User: The target is a cytoplasmic protein from Oceanispirochaeta: MKKVIIFAFQGEPVCFAHAMLNVLNMDEKGYETGLIIEGSACSLIGALNEPSHPQHKLYSKIISKGLLAGVCRACCHQMGTLEEAEAQGLPLLSDMAGHPPMEPWISKGYEVITL

The starting nanobody, numbered sequentially along its chain, is: QVQLQESGGGLVQPGGSLRLSCAASGRDISRDLTSWFRQAPGKEREFVATALSRFDSTFYADSVQGRFTVSRDNAKNTVYLQMNSLKPEDTAVYYCAIYDDEIDESPGLYWGQGTQVTVSS

Modelled complex:
């Protein structure tokens, strides 16, 4: 079983869309996979949850399939999206000085890809 | 269509315990992200806990950390919220929720009917 975890750092919408599409594609191919939202990508959480947003359905599918593995708590605080993340019930990670560490994924045999 | 049914609420004294259940039908939620929220009278609905089944992890609001535990029974398609050391501030209607992307008109967070928890002396 191939294992890939994608950390999405970029708040540019096209970059983020590709992170979501790759996670969905790997899931469809039978990978153990997931998405971690980091850095400036944490700024997108409020807008993505609006039903009128063009990427809303893609975002909802990531979450509904259980593929959202984490969201950086510290970055959400810095970007002003912490309350939105909590209101959505998102998995806020903070183990590494308020940020999600990559090391636990590596030790579990995941390849780590950053986008 | 998915249906979520919360149960297990009731009246309990401060320091007591309750276990809430969220039974799902119409959809297998064994790999879903599932969340618990609560709403006290006159307040906004607030986050309580999230269970991320694919990665076997759980996340809690600061106000309940160390007192509440989420678990699941996949054979029963059910998620649980074990609430220990209950305080009057925990009094609320508790809802379970999942993301549902199969509803044409409103993809997103879908809620159960809720179950009342009352903590009073």

All structures and binding effects here are computed, not measured.

The first mutant is F59W+Y99F+G108N. In the binder, CDR2's F59 rests on target P91 and L93, while in CDR3, Y99 lies against target S60, I63 and S64, and G108 grazes S60. Will the target be bound less tightly?

Advisor: Yes, far less tightly, by prediction. W59 reaches target E86 and L92, and N108 hydrogen-bonds to S60, but F99 loses S64. The new contacts apparently cannot compensate, though no single replacement can be blamed.

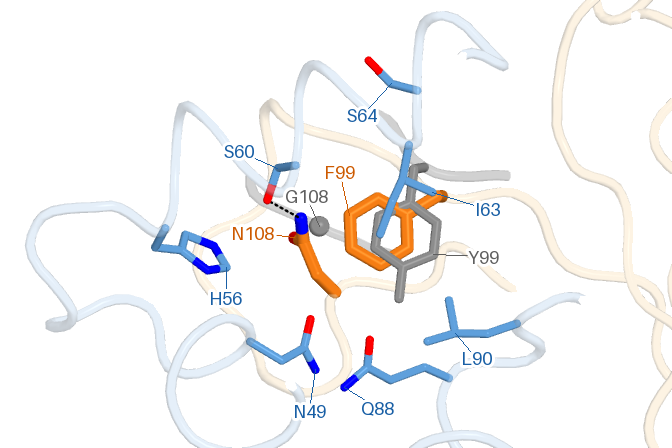
Y99F+G108N near target S60, I63 and S64, with old side chains gray, new ones orange and target residues blue. Dashes in these pictures mark polar contacts in a single prediction; the text goes by what most predictions agree on, which may be fewer bonds.

User: In CDR2, L52 touches target G66, A69 and P91; in CDR3, D101 meets target S60, K61 and S64. Is L52Y+F59L+D101N bad news for binding?

Advisor: Yes, very bad news in the prediction. The binder finds no reliable placement, perhaps because tyrosine crowds the target's loops.

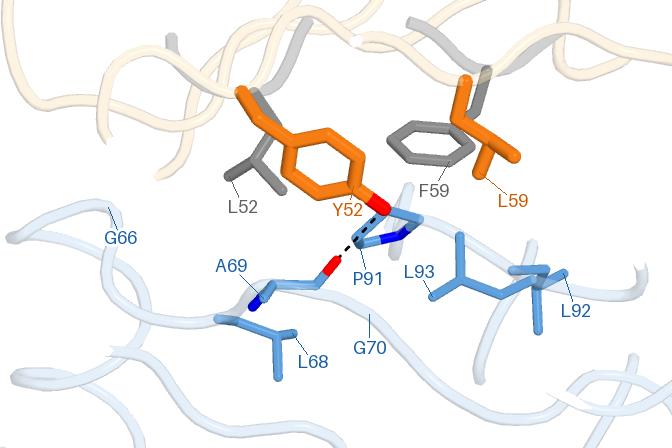
L52Y+F59L near target G66, A69 and P91.

User: CDR1's R31 grazes target K65 and G66, CDR2's R54 forms a salt bridge with target D27, and Y99 covers I63. In which direction does R31S+R54D+Y99Q push binding?

Advisor: Predicted binding falls steeply, and the pose is uncertain. Aspartate may repel target D27, while glutamine removes an aromatic surface.

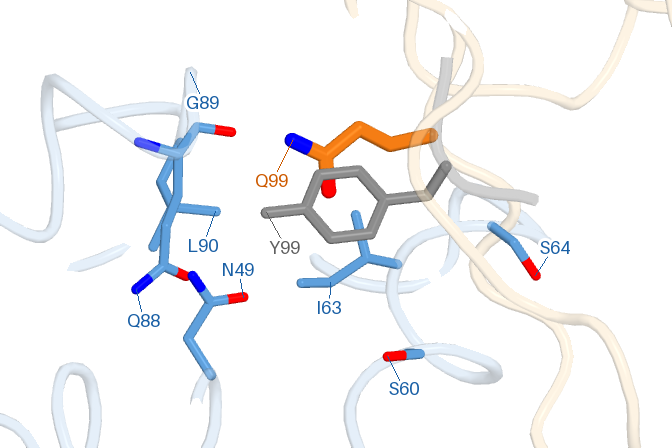
Y99Q, laid onto the reference pose, near target S60, I63 and S64.

User: In CDR1, D32 skims target S64 and G66, and S35 hydrogen-bonds to target G89's backbone. Will D32S+S35D+L52F loosen binding?

Advisor: Yes, greatly, by prediction, with no dependable pose. Burying a charge at binder position 35 or a ring at 52 could be costly.

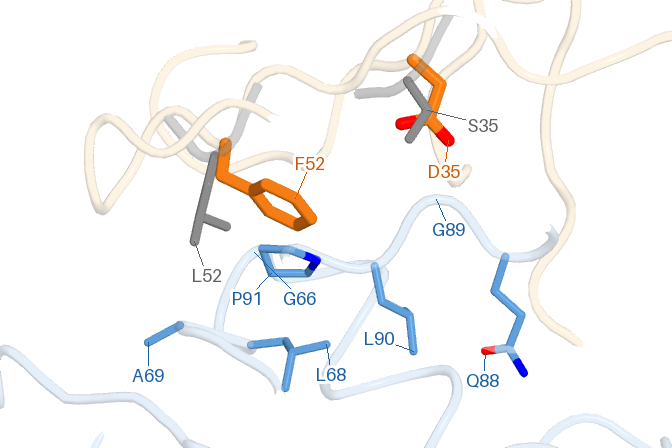
L52F+S35D near target A69, G89 and P91.

User: CDR2's F55 sits against target T33, A69 and W105, and CDR3's L109 brushes target A87 and Q88. Is F55A+Y99D+L109H bad news?

Advisor: Yes, predicted binding is far worse. No convincing pose emerges, plausibly because two aromatic contacts disappear together.

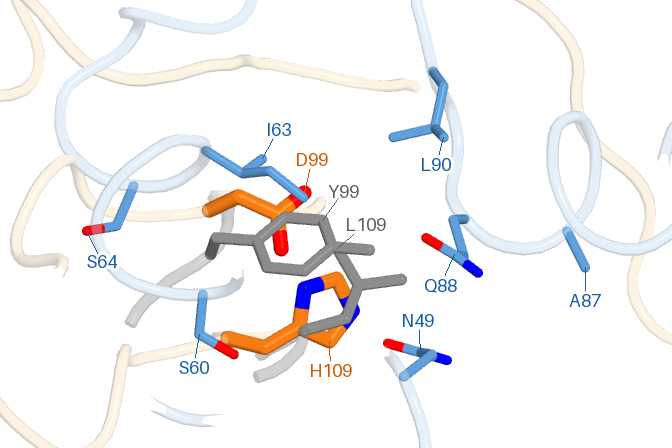
Y99D+L109H, laid onto the reference pose, near target I63 and Q88.

User: CDR3's P107 touches target H56 and K57. Which way does L52N+Y99W+P107N push binding?

Advisor: Upward, by prediction, making this the reference. N52 hydrogen-bonds to target L68's backbone, and N107 meets target P51. W99 keeps tyrosine's helix contacts and adds target Q88, including a backbone hydrogen bond. Framework D62 also gains a salt bridge with target R73. A small amide may suit the exposed loop backbone, and the larger ring can span two helices, but their contributions are not separated.

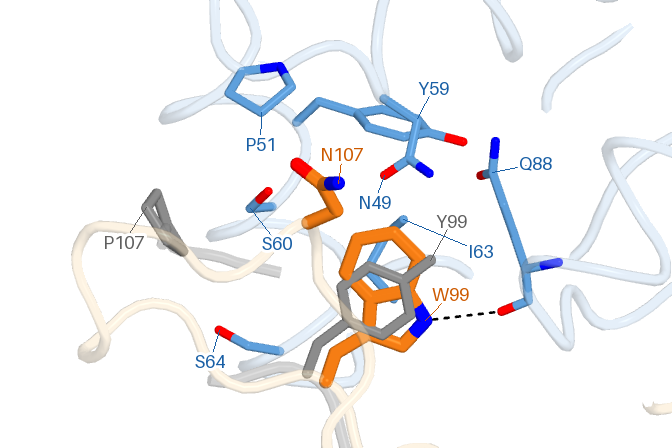
Y99W+P107N near target P51, I63 and Q88.

User: CDR1's L33 touches target P91, F59 covers target P91 to L93, and L109 meets target Q88. Will L33W+F59I+L109N weaken the hold?

Advisor: Yes, the modelled hold is far weaker. W33 adds target I63, L68 and L90, but I59 keeps only P91 and N109 disengages. Binder S35 and W99 lose hydrogen bonds to the target's backbone, suggesting that bulk at 33 displaces its neighbours.

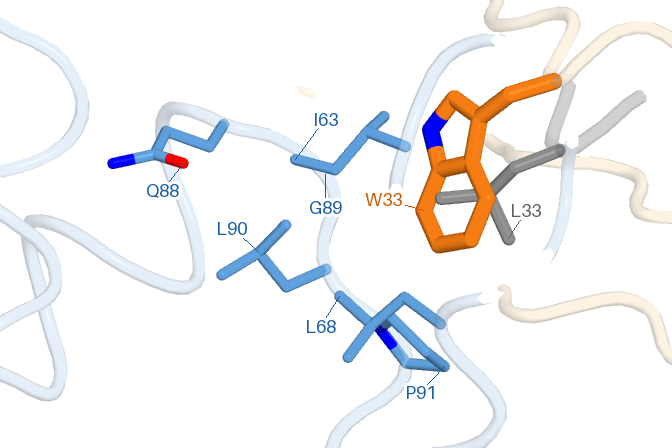
L33W near target I63, L68 and P91.

User: F55 now also touches target G34 and L67, and D101 hydrogen-bonds to target S64. Is F55A+F59L+D101E bad news?

Advisor: Yes, very bad for predicted binding. A55 retains only target W105, E101 loses the hydrogen bond, and R54 switches from target D27 to E32. Losing the ring's broad packing is a likely cause.

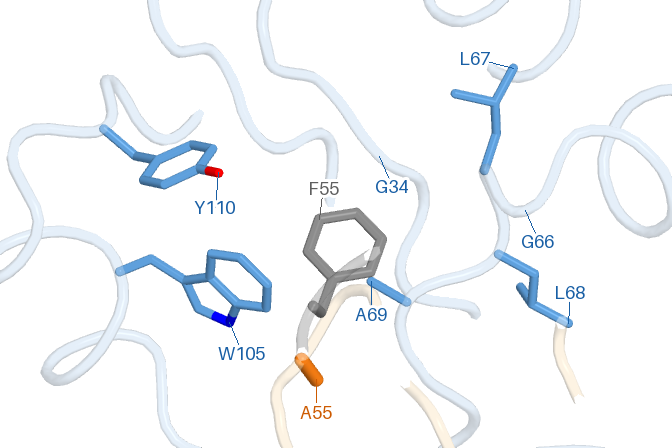
F55A near target L67, A69 and W105.

User: N52 bonds to target L68's backbone, with L33 on target P91. Where does L33Y+N52W+D101K send binding?

Advisor: Sharply downward, by prediction, without a settled pose. The rings may crowd the loops, and lysine may repel target K61.

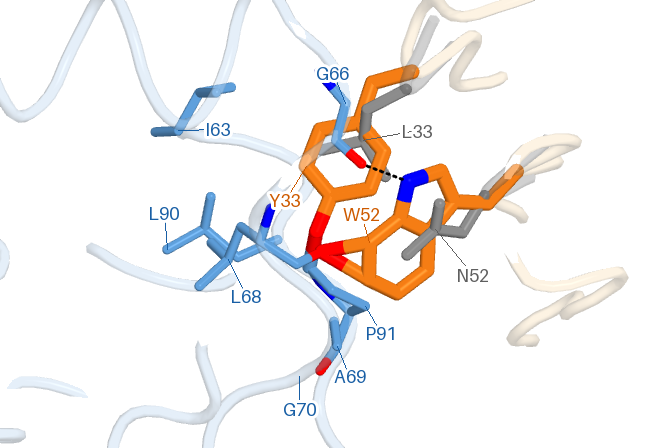
N52W+L33Y near target L68, A69 and P91.

User: R31, D32 and CDR3's S106 only graze the target, at K65 and G66, S64, and H56 respectively. Will it be bound less tightly after R31L+D32I+S106P?

Advisor: No, more tightly, by prediction, and this becomes the reference. The new residues still touch lightly, with P106 near target N49 and P51. N52 gains target P91, and R54 bonds to target G66's backbone. Direct contacts explain little; proline might steady CDR3.

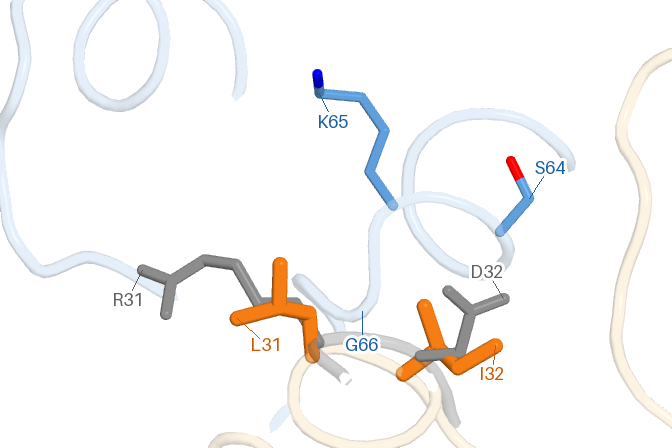
R31L+D32I near target S64, K65 and G66.

User: R54 pairs with target D27, F59 touches target L92, and L109 meets Q88. Is R54Q+F59G+L109F bad news?

Advisor: No, neither good nor bad: predicted binding is similar, and the reference stays. Q54 loses the salt bridge, G59 disengages and F109 keeps target Q88. The lost contacts seem dispensable, unless gains such as binder I32 meeting target G66 offset them.

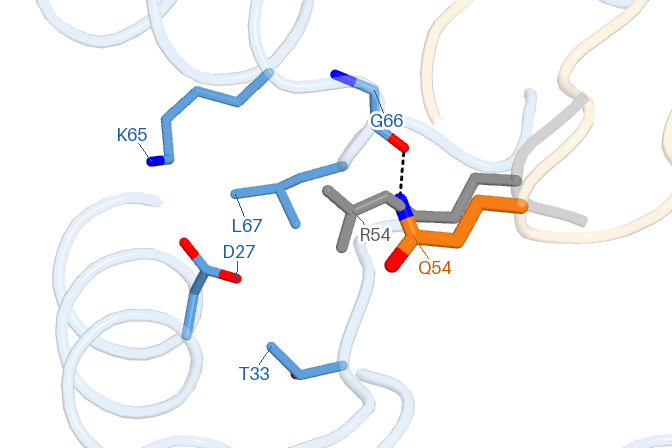
R54Q near target D27, K65 and G66.

User: I32 skims target S64 to G66, L33 rests on P91, and P106 brushes N49 and P51. Which way does I32L+L33M+P106A move binding?

Advisor: Downward, in the prediction. M33 adds target I63, but L32 grazes only S64, A106 loses contact, and binder R27 loses its bond to target S64. A longer side chain at 33 or a looser CDR3 could be responsible.

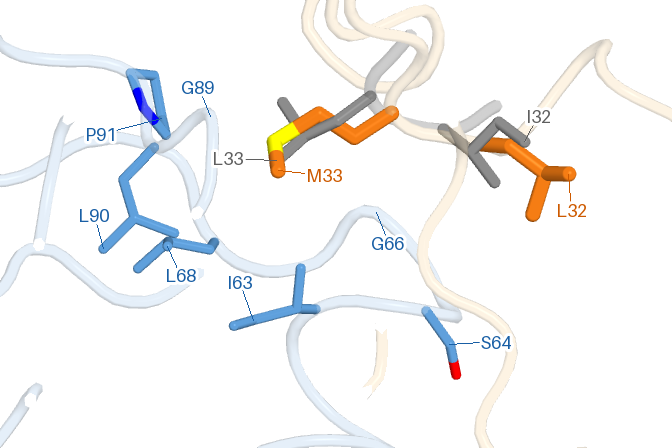
L33M+I32L near target I63, S64 and P91.

User: CDR2's S53 has no lasting contact, while L33 and L109 touch target P91 and Q88. Will L33A+S53G+L109F loosen binding?

Advisor: No, predicted binding tightens, giving a new reference. A33 just brushes target G66, G53 stays clear, and F109 lies on Q88. Binder I32, N52 and F55 gain contacts with target K65, G66 and G34 respectively. Smaller side chains may let CDR1 and CDR2 settle closer.

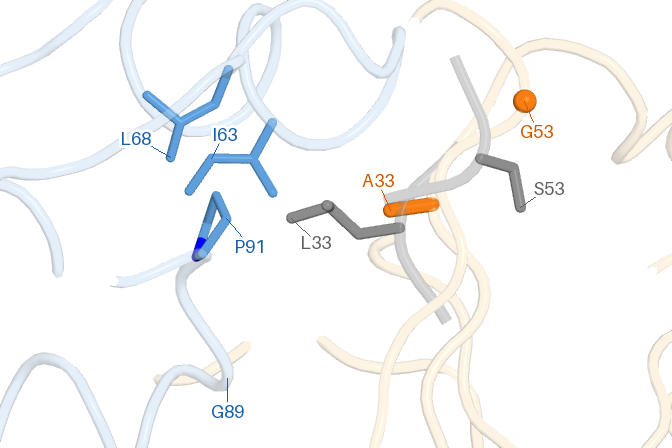
L33A+S53G near target I63, L68 and P91.

User: L31 and A33 both graze target G66, and P106 now rests on target P51. Is L31Y+A33Y+P106G bad news?

Advisor: Yes, predicted binding is worse. Y31 still touches lightly, Y33 meets target G66, L68 and P91, and G106 loses P51. Glycine's flexibility or renewed bulk at 33 may outweigh the added contacts.

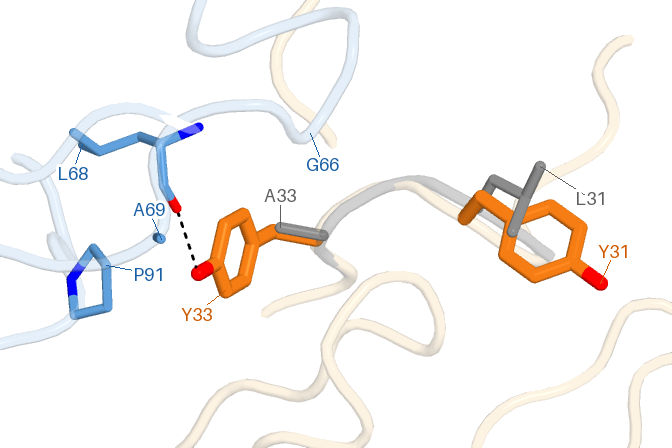
A33Y+L31Y near target G66, L68 and P91.

User: I32 leans on target K65, F55 fills the patch beside target W105, and CDR3's D100 skims S60 and S64. In which direction does I32D+F55L+D100H push binding?

Advisor: Far downward, by prediction. L55 keeps only target A69, D32 leaves K65, and H100 remains peripheral. Binder D101 also loses its bonds to target K61 and S64. Leucine probably cannot cover what the ring does.

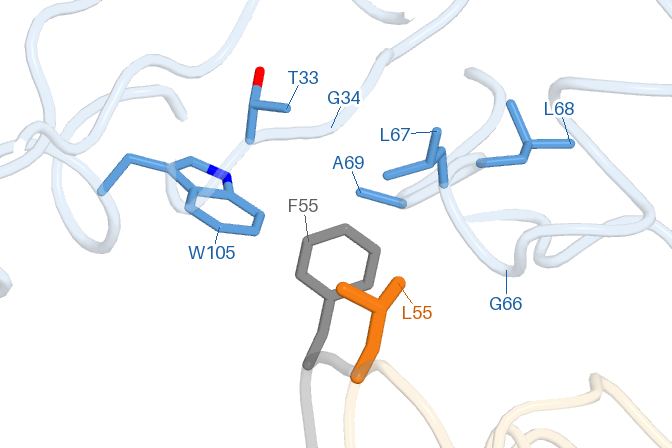
F55L near target T33, A69 and W105.

User: F59 touches target P91, D101 bonds to target K61 and S64, and F109 meets Q88. Will F59V+D101A+F109W weaken the hold?

Advisor: No, it is predicted to be about equally tight, so the reference stays. V59 keeps target P91, A101 touches only S60, and W109 meets G89 and bonds to Q88's backbone. Either aspartate's bonds matter little or tryptophan compensates.

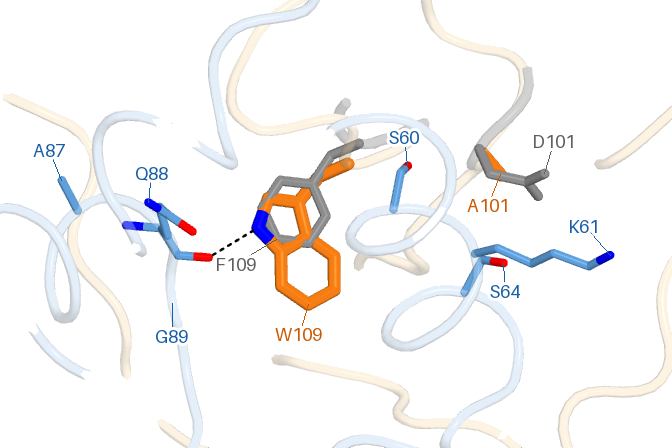
D101A+F109W near target K61, S64 and Q88.

User: CDR1's R27 bonds to target S64's backbone, and CDR3's D104 grazes target P51. Is R27K+F59S+D104N bad news?

Advisor: No, it is roughly neutral in the prediction, and the reference stands. K27 disengages and N104 remains marginal, while S59 keeps target P91 and bonds to L92's backbone. Binder position 59 again seems not to need a ring.

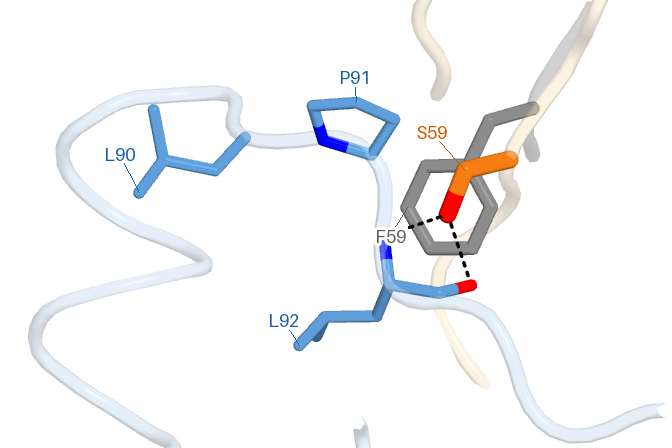
F59S near target L90, P91 and L92.

User: W99 spans target S60, I63, S64 and Q88, D100 skims S60 and S64, and R54 pairs with D27. Where does R54Q+W99P+D100F send binding?

Advisor: Steeply downward, by prediction. The pose shifts, P99 keeps only target I63, and Q54 and F100 make glancing contacts. Since an earlier mutant tolerates R54Q, losing tryptophan is the likelier cause, though D100F may contribute.

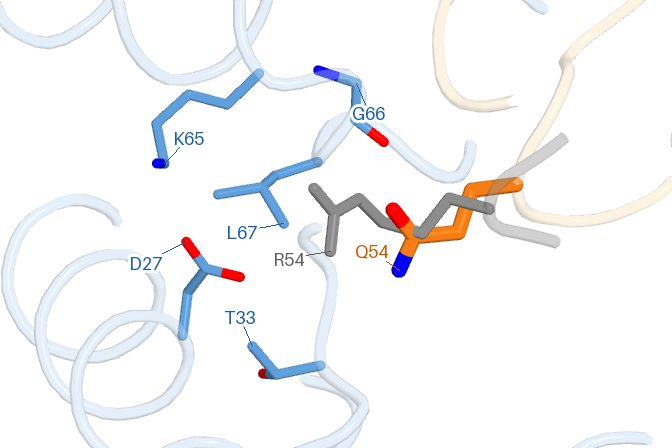
R54Q near target D27, T33 and K65.

User: Which design is best overall, and what does this target want?

Advisor: The best carries R31L+D32I+L33A+N-terminal framework unchanged, together with L52N+S53G in CDR2 and Y99W+S106P+P107N+L109F in CDR3. It has a confidently modelled interface and is predicted to bind far better than the start: QVQLQESGGGLVQPGGSLRLSCAASGRDISLIATSWFRQAPGKEREFVATANGRFDSTFYADSVQGRFTVSRDNAKNTVYLQMNSLKPEDTAVYYCAIWDDEIDEPNGFYWGQGTQVTVSS

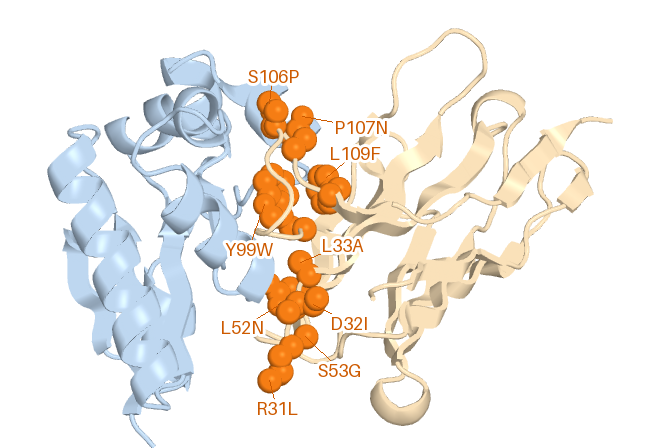
The final complex, with the target pale blue, the binder pale orange and side chains differing from the start as orange spheres.

The predictions favor two aromatic anchors on the binder: F55 against target T33, G34, L67, A69 and W105, and W99 between target I63 and Q88. Around them they favor a small residue at 33, an amide at 52 for the target's loop backbone, isoleucine at 32 against target K65, proline at 106 on target P51, and asparagine at 107 bonding to target N49. A ring at 109 fits beside target Q88. Binder position 59 is permissive, and the salt bridges from R54 and D101 can each be lost in some combinations.

They disfavor removing either anchor or placing bulky rings at 33 or 52, even where that adds contacts. Because every mutant combines replacements, these preferences remain inferences.